Engineer: Let's start with the surface the binder covers on holo-[acyl-carrier-protein] synthase from an unclassified Melainabacteria bacterium. It is mostly strand, part greasy and part charged, with a lysine from a helix and a short loop at its edge. Here are the two chains.
Target: MIENFFIGTDIECIKRFETIKPDDKFSEKVYTNIELEYCFKKQYPAQHLAVRFAAKEAIIKALSASGVLQVNYTDIEIRNDKNNIPTAKVNTNIMKSYKIKISLSHCEDKAIAFVLLEKVE
Starting binder: QSEEEQLRQYERIFEQLARMAKRDLAEKGIEISEEELLEAFEAELRRIFPSDAHVERMLRVVRRVLSQ

Predicted complex (target, then binder):
């Protein structure tokens, strides 16, 4: 039944992130140090920043739908695994009751995130 | 739970994801082509389903929502 699944998606314009600096107030509130280090090593940081922001927004929406509130952006950390597949770690004990799957992509000038949160017994 | 019941559950999930994406686009005034958005959905579907037939089944649901 879909009652065990919670969903989230978010779409962001990459252009919004073209002026972001690693030490901006926005960056400090939204990204972990690991994320900033990863993104600003890239030739074009904006798309990597945008897709991580979209991922965090999508995760917050899915968690809110499940009844989990008060999750800060920096409680969420997006990393790539050994196969360069994005994964999310959410620093709350409630996540022991959930499995999270994320998909991050970009199309031309947009960043897109999909999140599927599965409640596990 | 039968394979068919699982597939119907995923159809509902992806229908809801597609409707959520449309709302987000409308709220933000973001323009994106149907084809570009479908490519993003397909990438996610291929992470879940190894079968091309299952991916296409889910894409039909997503396409129907996006075209409305």
């Amino acid at each position: 039944m879909i009652e065990n699944f919670f969903i989230g998606t978010d779409i962001e314009c990459i252009k919004r992130f073209e002026t972001i600096k690693p030490d901006d107030k926005f960056s400090e509130k939204v990204y972990t140090n690991i994320e900033l280090e990863y993104c600003f090593k890239k030739q074009y940081p904006a798309q990597h920043l945008a897709v991580r922001f979209a991922a965090k927004e999508a995760i917050i929406k899915a968690l809110s739908a499940s009844g989990v509130l008060q999750v800060n952006y920096t409680d969420i950390e997006i990393r790539n695994d050994k196969n360069n597949i994005p994964t999310a770690k959410v620093n709350t004990n409630i996540m022991k009751s959930y499995k999270i799957k994320i998909s991050l992509s970009h199309c031309e000038d947009k960043a897109i995130a999909f999140v599927l949160l599965e409640k596990v017994e | 739970q039968s394979e068919e019941e699982q597939l119907r559950q995923y159809e509902r999930i992806f229908e809801q994801l597609a409707r959520m994406a449309k709302r987000d686009l409308a709220e933000k005034g973001i323009e994106i082509s149907e084809e570009e958005l479908l490519e993003a959905f397909e990438a996610e579907l291929r992470r879940i389903f190894p079968s091309d037939a299952h991916v296409e089944r889910m894409l039909r649901v997503v396409r129907r929502v996006l075209s409305q």
What holds them together?

Analyst: Every structure and every ranking we discuss is computed; nothing has been measured. In the model, helix 1 of the binder lies along target residues Met1 to Glu12. Its Ile13, Gln16, Leu17 and Met20 cover a greasy stretch, while Asp24 and Lys28 meet a charged one. Helix 2 places Ala40 and Phe41 on target Phe114 and Glu44 on target Ser103. Each mutant carries two mutations, so credit or blame is usually shared.

Engineer: The starting design is the reference, then. Take Lys28 to Arg, late in helix 1, with Arg47 to Val in helix 2.

Analyst: This mutant ranks lower, and the reference stays. Lys28 forms salt bridges with target Asp10 and Glu12, and its side chain hydrogen-bonds to the backbone of Ile11. Arg47 only grazes the target. The mutant has no reliably predicted placement, so its new contacts can't be read. Arginine keeps the positive charge, so charge alone doesn't explain the drop.

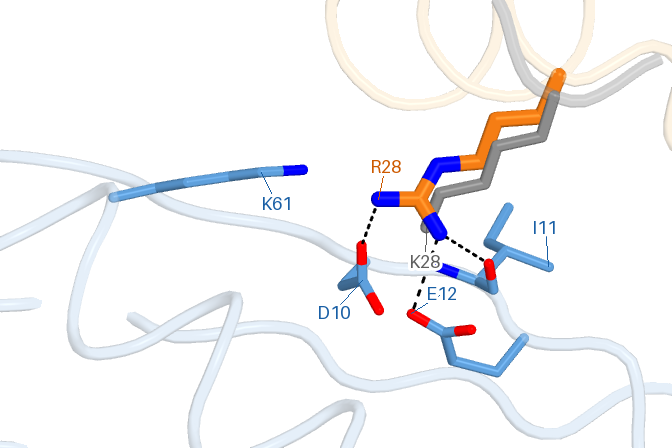
Lys28 to Arg, with the old side chain gray, the new one orange and target residues Asp10, Ile11, Glu12 and Lys61 blue. Each close-up shows one of several predicted models, with close polar atoms joined by dashes; the text goes by what most predictions agree on, which may be fewer bonds.

Engineer: Next, two helix 2 mutations on the same reference: Phe41 to Gln and Arg47 to Asn.

Analyst: Predicted affinity falls, so nothing carries forward. Phe41 rests against target Phe114, and Arg47 has only marginal contact near Ser103. The model doesn't settle on a pose for the mutant. A likely factor is that polar glutamine suits a greasy phenylalanine less well than an aromatic ring does.

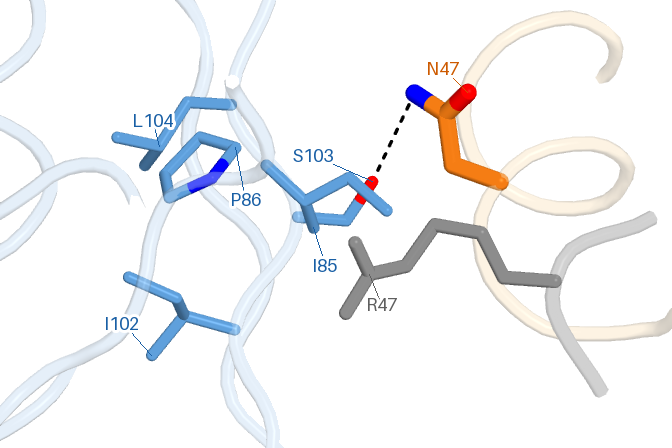
Arg47 to Asn, shown near target residues Ile85, Pro86, Ile102, Ser103 and Leu104.

Engineer: What about Arg12 to Leu in helix 1 together with Glu44 to Arg in helix 2?

Analyst: It underperforms the reference in silico, and the reference is kept. Arg12 lies against target Ile2; Glu44 touches target Ser103 and hydrogen-bonds to it through its side chain. Neither replacement can be placed with confidence. Glu44 to Arg reverses a charge and may disturb that hydrogen bond, but the pair leaves the cause open.

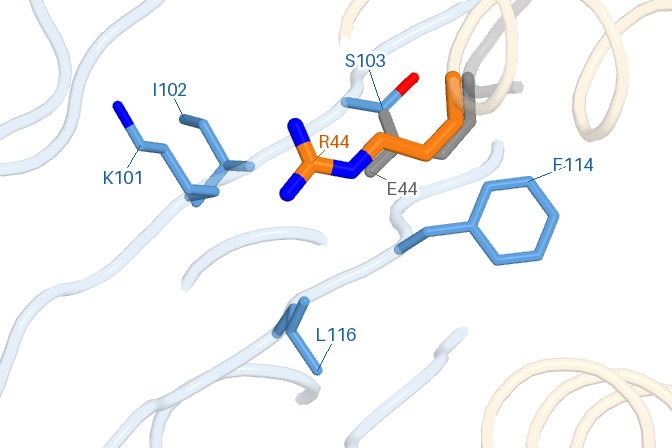
Glu44 to Arg, with target residues Lys101, Ile102, Ser103, Phe114 and Leu116.

Engineer: Now Lys28 to Asn, with Ile32 to Glu in the loop between the helices.

Analyst: Another mutant that ranks lower, leaving the reference unchanged. Lys28 supplies the positive charge facing target Asp10 and Glu12, whereas Ile32 makes only slight contact around target Lys110. The mutant's interface is not confidently modelled. Asparagine is neutral, so the loss of both salt bridges probably contributes.

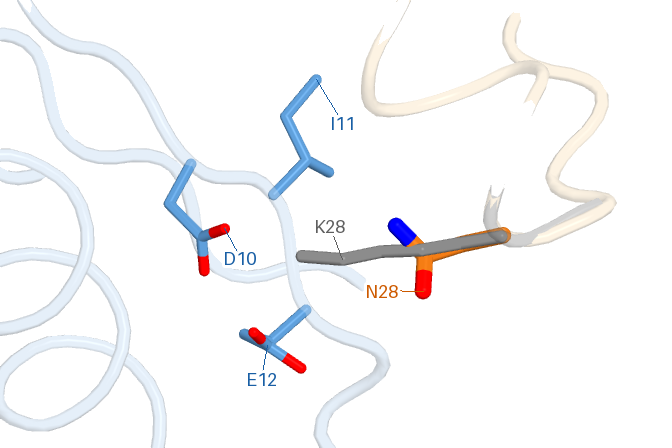
Lys28 to Asn, laid onto the earlier design's pose, with target residues Asp10, Ile11 and Glu12.

Engineer: Try the first residue, Gln1 to Lys, alongside Phe41 to Met in helix 2.

Analyst: Predicted affinity falls again, and the reference holds. Gln1 is at the fringe, near target Met1, while Phe41 covers target Phe114. No dependable pose emerges for the mutant. Methionine is still greasy, so polarity can't account for the result, and the contacts don't say which mutation matters.

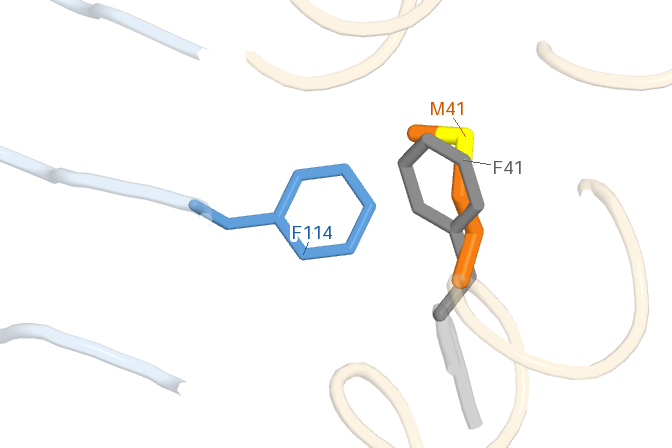
Phe41 to Met, with target residue Phe114.

Engineer: Gln9 to Ser, early in helix 1, and Glu36 to His, early in helix 2?

Analyst: The pair ranks below the reference, which remains in place. Gln9 touches target Met1 and Phe5, and its side chain hydrogen-bonds to the backbone of Met1. Glu36 touches target Cys107, with the like charge of target Glu108 nearby. The replacement contacts are too uncertain to interpret. Serine is shorter than glutamine, which may cost some of that reach.

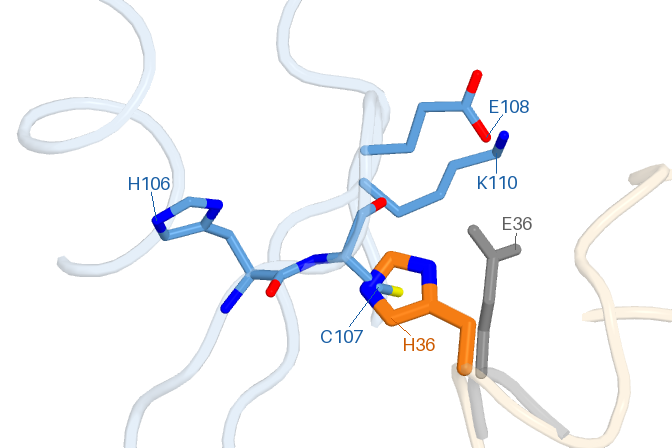
Glu36 to His, laid onto the earlier design's pose, with target residues His106, Cys107, Glu108 and Lys110.

Engineer: Then Ile30 to Leu in the loop, plus Arg47 to Trp in helix 2.

Analyst: This one is level with the reference in silico, so it isn't adopted. Ile30 touches target Glu12, Cys13 and Lys110; Leu30 touches Ile11 and Lys110 instead. Trp47 gains contact with target Ile85, but Gln9 loses its hydrogen bond to Met1. Isoleucine and leucine are similar in size and greasiness, which fits a small net effect.

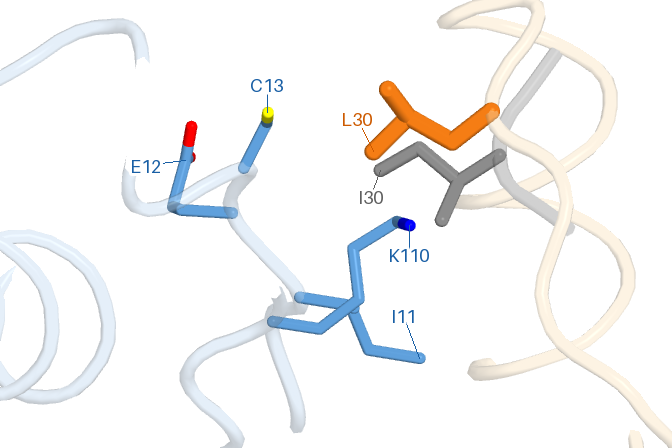
Ile30 to Leu, with target residues Ile11, Glu12, Cys13 and Lys110.

Engineer: Two helix 1 mutations next, Ile13 to Val and Lys28 to Arg.

Analyst: It ranks lower, and the starting design is still the reference. Ile13 covers target Phe5 and Leu116, and Lys28 holds the acidic pair, Asp10 and Glu12. The mutant's pose is unresolved. Valine is smaller than isoleucine and may fill the greasy site less well, though Lys28 to Arg has now appeared in two lower-ranked mutants.

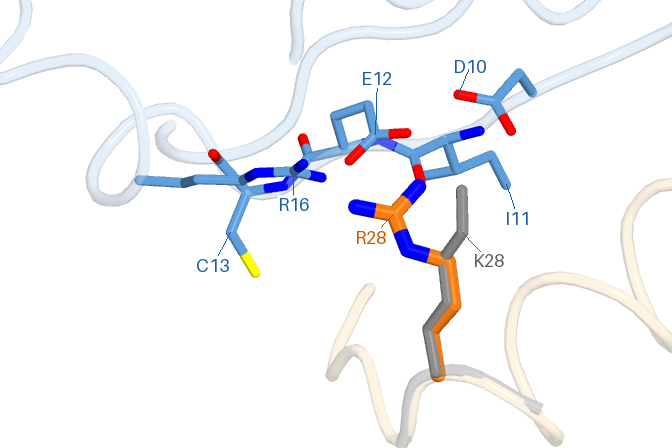
Lys28 to Arg in this second pairing, laid onto the earlier design's pose, with target residues Asp10, Ile11, Glu12, Cys13 and Arg16.

Engineer: How does a bulky ring do in the middle of helix 1? That's Ala21 to Tyr, with Arg47 to Thr in helix 2.

Analyst: The mutant underperforms in silico, so the reference is retained. Ala21 sits close to target Thr9 and Ile11 with little contact, and Arg47 is similarly peripheral. Neither new side chain has a trustworthy position. Tyrosine is far larger than alanine, so crowding is a plausible reason, but not a demonstrated one.

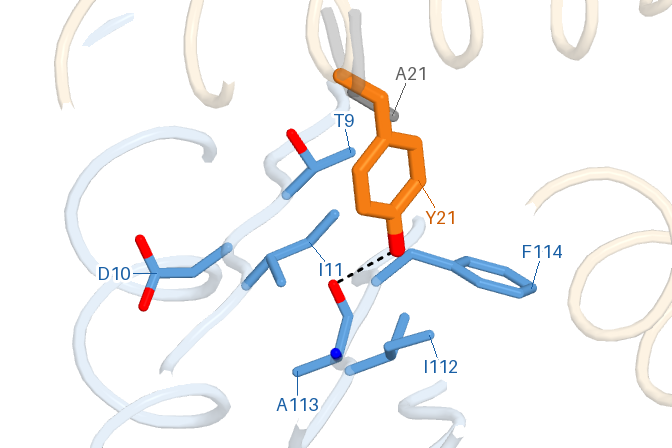
Ala21 to Tyr, with target residues Thr9, Asp10, Ile11, Ile112, Ala113 and Phe114.

Engineer: And lysine at two sites, Arg12 to Lys and Glu44 to Lys?

Analyst: Predicted affinity falls, with no change of reference. Arg12 touches target Ile2, and Glu44 hydrogen-bonds to target Ser103. The model gives no clear interface for the mutant. Arg12 to Lys preserves charge while Glu44 to Lys reverses it, which makes position 44 the likelier problem, without proving it.

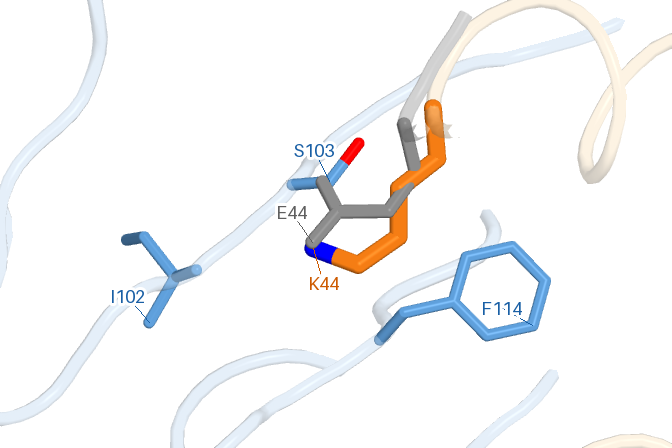
Glu44 to Lys, with target residues Ile102, Ser103 and Phe114.

Engineer: Back to greasy helix 1 positions: Ile13 to Leu and Leu25 to Ile.

Analyst: This mutant outperforms the reference in silico and becomes the new reference. Ile13 touches target Phe5 and Leu116; Leu13 keeps Phe5 and exchanges Leu116 for Ile2. Residue 25 stays on target Ile11 either way. Both mutations preserve size and greasiness, and the contacts don't show which one brings the gain.

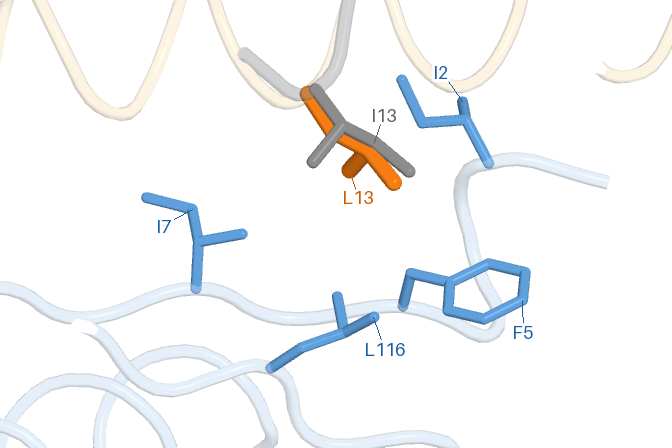
Ile13 to Leu, with target residues Ile2, Phe5, Ile7 and Leu116.

Engineer: With Leu13 and Ile25 now in the reference, consider Asp24 to Ile in helix 1 and Ala40 to Met in helix 2.

Analyst: It ranks lower, so the new reference stands. Asp24 makes a salt bridge with target Lys61, and its side chain hydrogen-bonds to the backbone of Ile11; Ile24 merely touches Thr9. Met40 trades target Phe114 for Cys107, Lys110 and Ile112. Losing a charged partner for Lys61 is a probable cost, even with the wider contact at position 40.

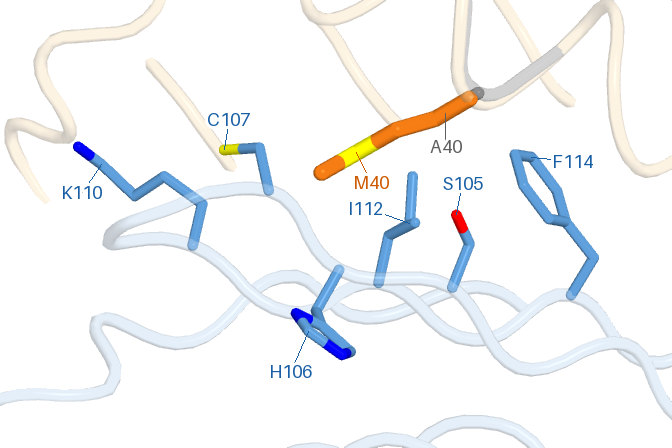
Ala40 to Met, with target residues Ser105, His106, Cys107, Lys110, Ile112 and Phe114.

Engineer: Met20 to Gln in helix 1, then, with Phe41 to Leu in helix 2.

Analyst: No real difference in predicted rank, and the reference is unchanged. Met20 touches target Ile7, Gly8 and Thr9. Gln20 gives up Ile7, but its side chain gains a hydrogen bond to the backbone of Thr9. Leu41 stays on target Phe114. The new polar contact may offset the lost greasy one, and a ring at position 41 doesn't look essential here.

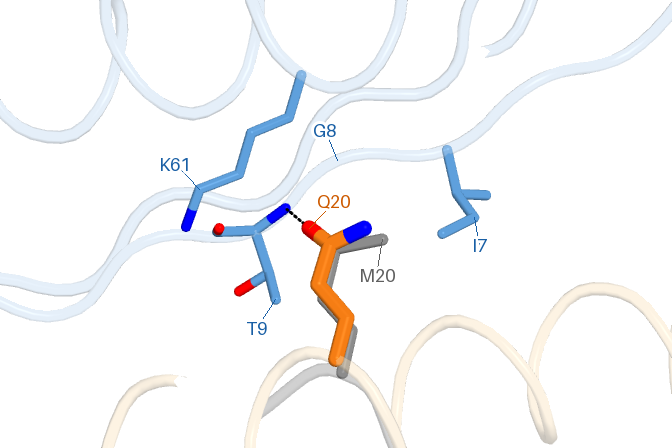
Met20 to Gln, with target residues Ile7, Gly8, Thr9 and Lys61.

Engineer: What if helix 1 takes both Leu17 to Ala and Asp24 to Glu?

Analyst: Predicted affinity falls sharply, and the reference stays. Leu17 covers target Ile7, Gly8, Thr9 and Phe114; Asp24 pairs with Lys61. The mutant's placement is not credible enough to read. Glutamate keeps the charge but is longer, which may not suit this site. The smaller Ala17 is the other candidate, and this pair can't separate them.

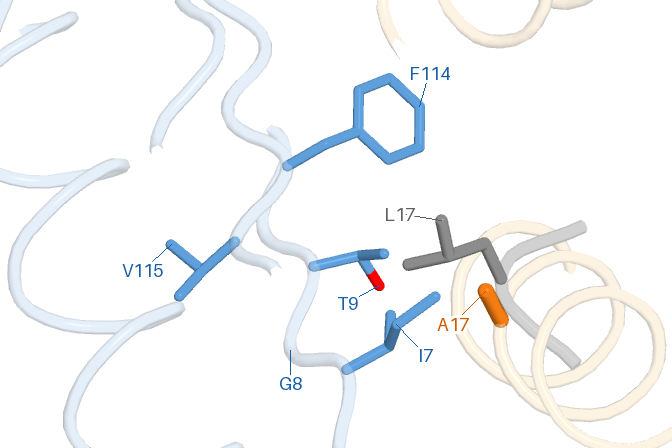
Leu17 to Ala, with target residues Ile7, Gly8, Thr9, Phe114 and Val115.

Engineer: Next, Gln16 to Lys in helix 1 and Ala40 to Ile in helix 2.

Analyst: The mutant ranks lower and is not carried forward. Lys16 still touches target Ile7, as Gln16 does. Ile40 keeps Phe114 and adds Cys107 and Ile112, yet Leu13 loses its contact with target Phe5. Placing a charge beside greasy Ile7 may be unfavorable, but the shared change leaves that unproven.

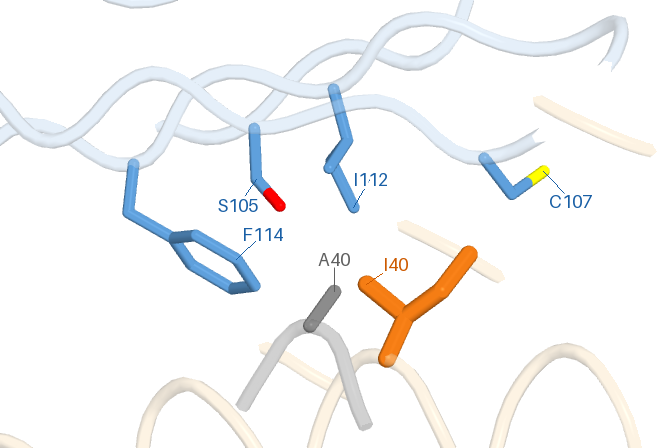
Ala40 to Ile, with target residues Ser105, Cys107, Ile112 and Phe114.

Engineer: Now neighbors in helix 2, Ala40 to Gly and Phe41 to Glu.

Analyst: It ranks far lower, and the reference remains. Ala40 and Phe41 both rest on target Phe114. No confident arrangement replaces them. Glu41 puts a charge where a greasy side chain faces an aromatic one, a likely contributor, although Gly40 also removes a side chain.

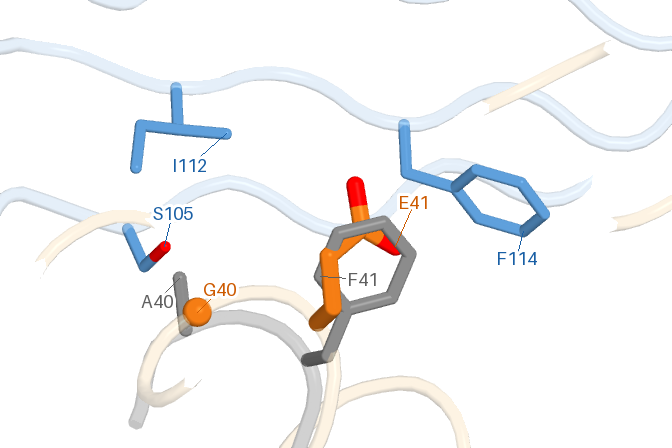
Ala40 to Gly and Phe41 to Glu, with target residues Ser105, Ile112 and Phe114.

Engineer: Two acids whose length changes: Asp24 to Glu in helix 1 and Glu31 to Asp in the loop.

Analyst: Predicted affinity drops heavily, so neither is kept. Asp24 bridges to target Lys61 and hydrogen-bonds to the backbone of Ile11, while the backbone of Glu31 hydrogen-bonds to target Lys110. The mutant lacks a reliable pose. Charge is conserved at both sites, so side-chain length is the more plausible issue.

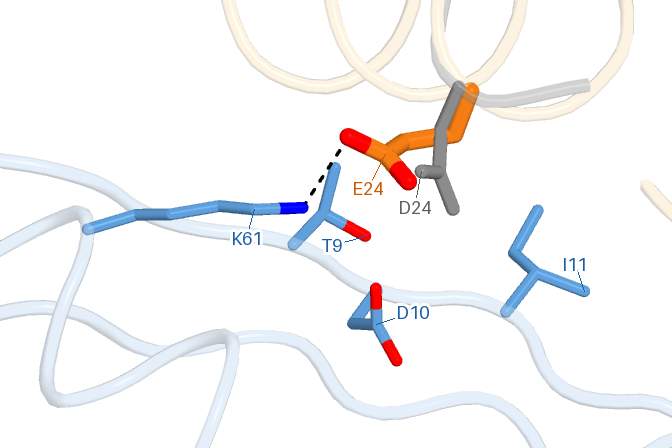
Asp24 to Glu, with target residues Thr9, Asp10, Ile11 and Lys61.

Engineer: Leu17 to Ala once more, this time with Tyr10 to Phe, also in helix 1.

Analyst: This mutant ranks far higher and becomes the reference. Tyr10 has no steady target contact, whereas Phe10 covers target Phe5 and Leu116. Ala17 keeps only Ile7 of Leu17's contacts. Around them, Leu13 reaches Phe6, Phe14 reaches Ile7 and Glu36 gains a salt bridge with Lys110, while Gln9, Gln16 and Met20 each lose a contact. Phenylalanine's lack of a hydroxyl suits greasy neighbors, but the gain belongs to the pair.

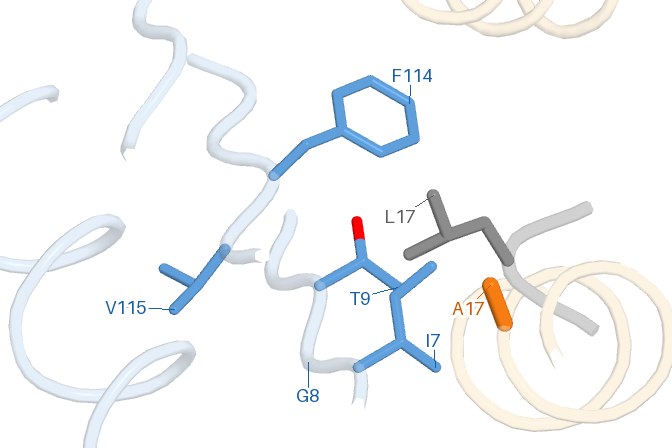
Leu17 to Ala, with target residues Ile7, Gly8, Thr9, Phe114 and Val115.

Engineer: On that reference, Gln16 to Trp in helix 1 and Glu44 to Val in helix 2?

Analyst: It ranks far lower, and the reference survives. Trp16 covers target Ile7 and Ala65, and Val44 touches Ser103 and Phe114, but Glu44's hydrogen bond to Ser103 disappears. Elsewhere, Phe10 loses Leu116 and Glu36 loses its salt bridge with Lys110. Those polar losses may outweigh the added greasy contact.

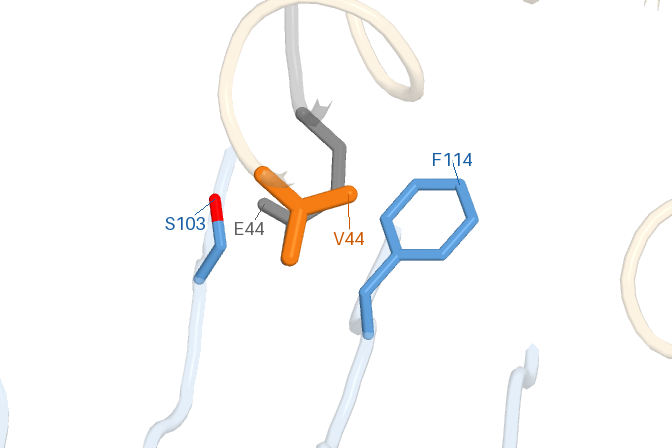
Glu44 to Val, with target residues Ser103 and Phe114.

Engineer: Which design finishes on top?

Analyst: The one with Tyr10 to Phe, Ile13 to Leu, Leu17 to Ala and Leu25 to Ile. It ranks far above the starting design, with a confidently predicted interface.
Final binder: QSEEEQLRQFERLFEQAARMAKRDIAEKGIEISEEELLEAFEAELRRIFPSDAHVERMLRVVRRVLSQ

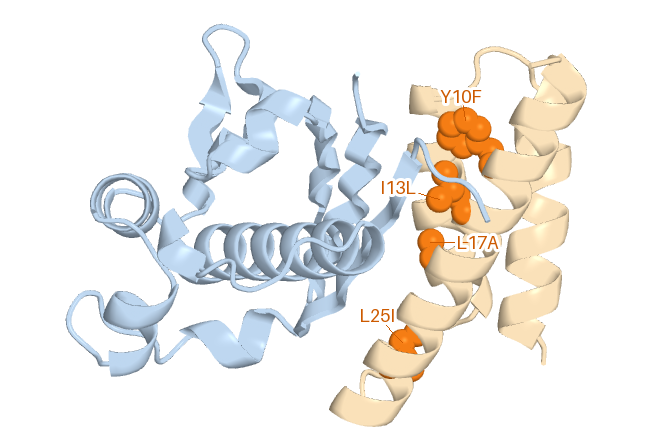
The whole final complex, with the target pale blue, the binder pale orange and the side chains that differ from the start as orange spheres.

Engineer: So what does this target want from a binder?

Analyst: The predictions favor a greasy face on helix 1, with Phe10, Leu13, Phe14 and Ala17 covering target Phe5, Phe6, Ile7 and Leu116. Ala17 appears in both a much weaker and a much stronger mutant, so its value depends on its companions.

Further along, they favor Asp24 facing target Lys61 and Lys28 facing Asp10 and Glu12. Every replacement tried at either position ranks lower, including those that keep the charge, though always with a second mutation present.

On helix 2, small Ala40 and greasy Phe41 suit target Phe114. Leucine is tolerated at 41 in one pairing, while glutamine, methionine and glutamate all appear in weaker mutants. Glu44 is best kept for its hydrogen bond to Ser103, since arginine, lysine and valine all coincide with lower ranks.

What to avoid is a charge against the greasy patch, a swap at the Asp24 or Lys28 sites, or extra bulk that costs polar contacts elsewhere. Single mutations would be needed to assign any of these effects firmly.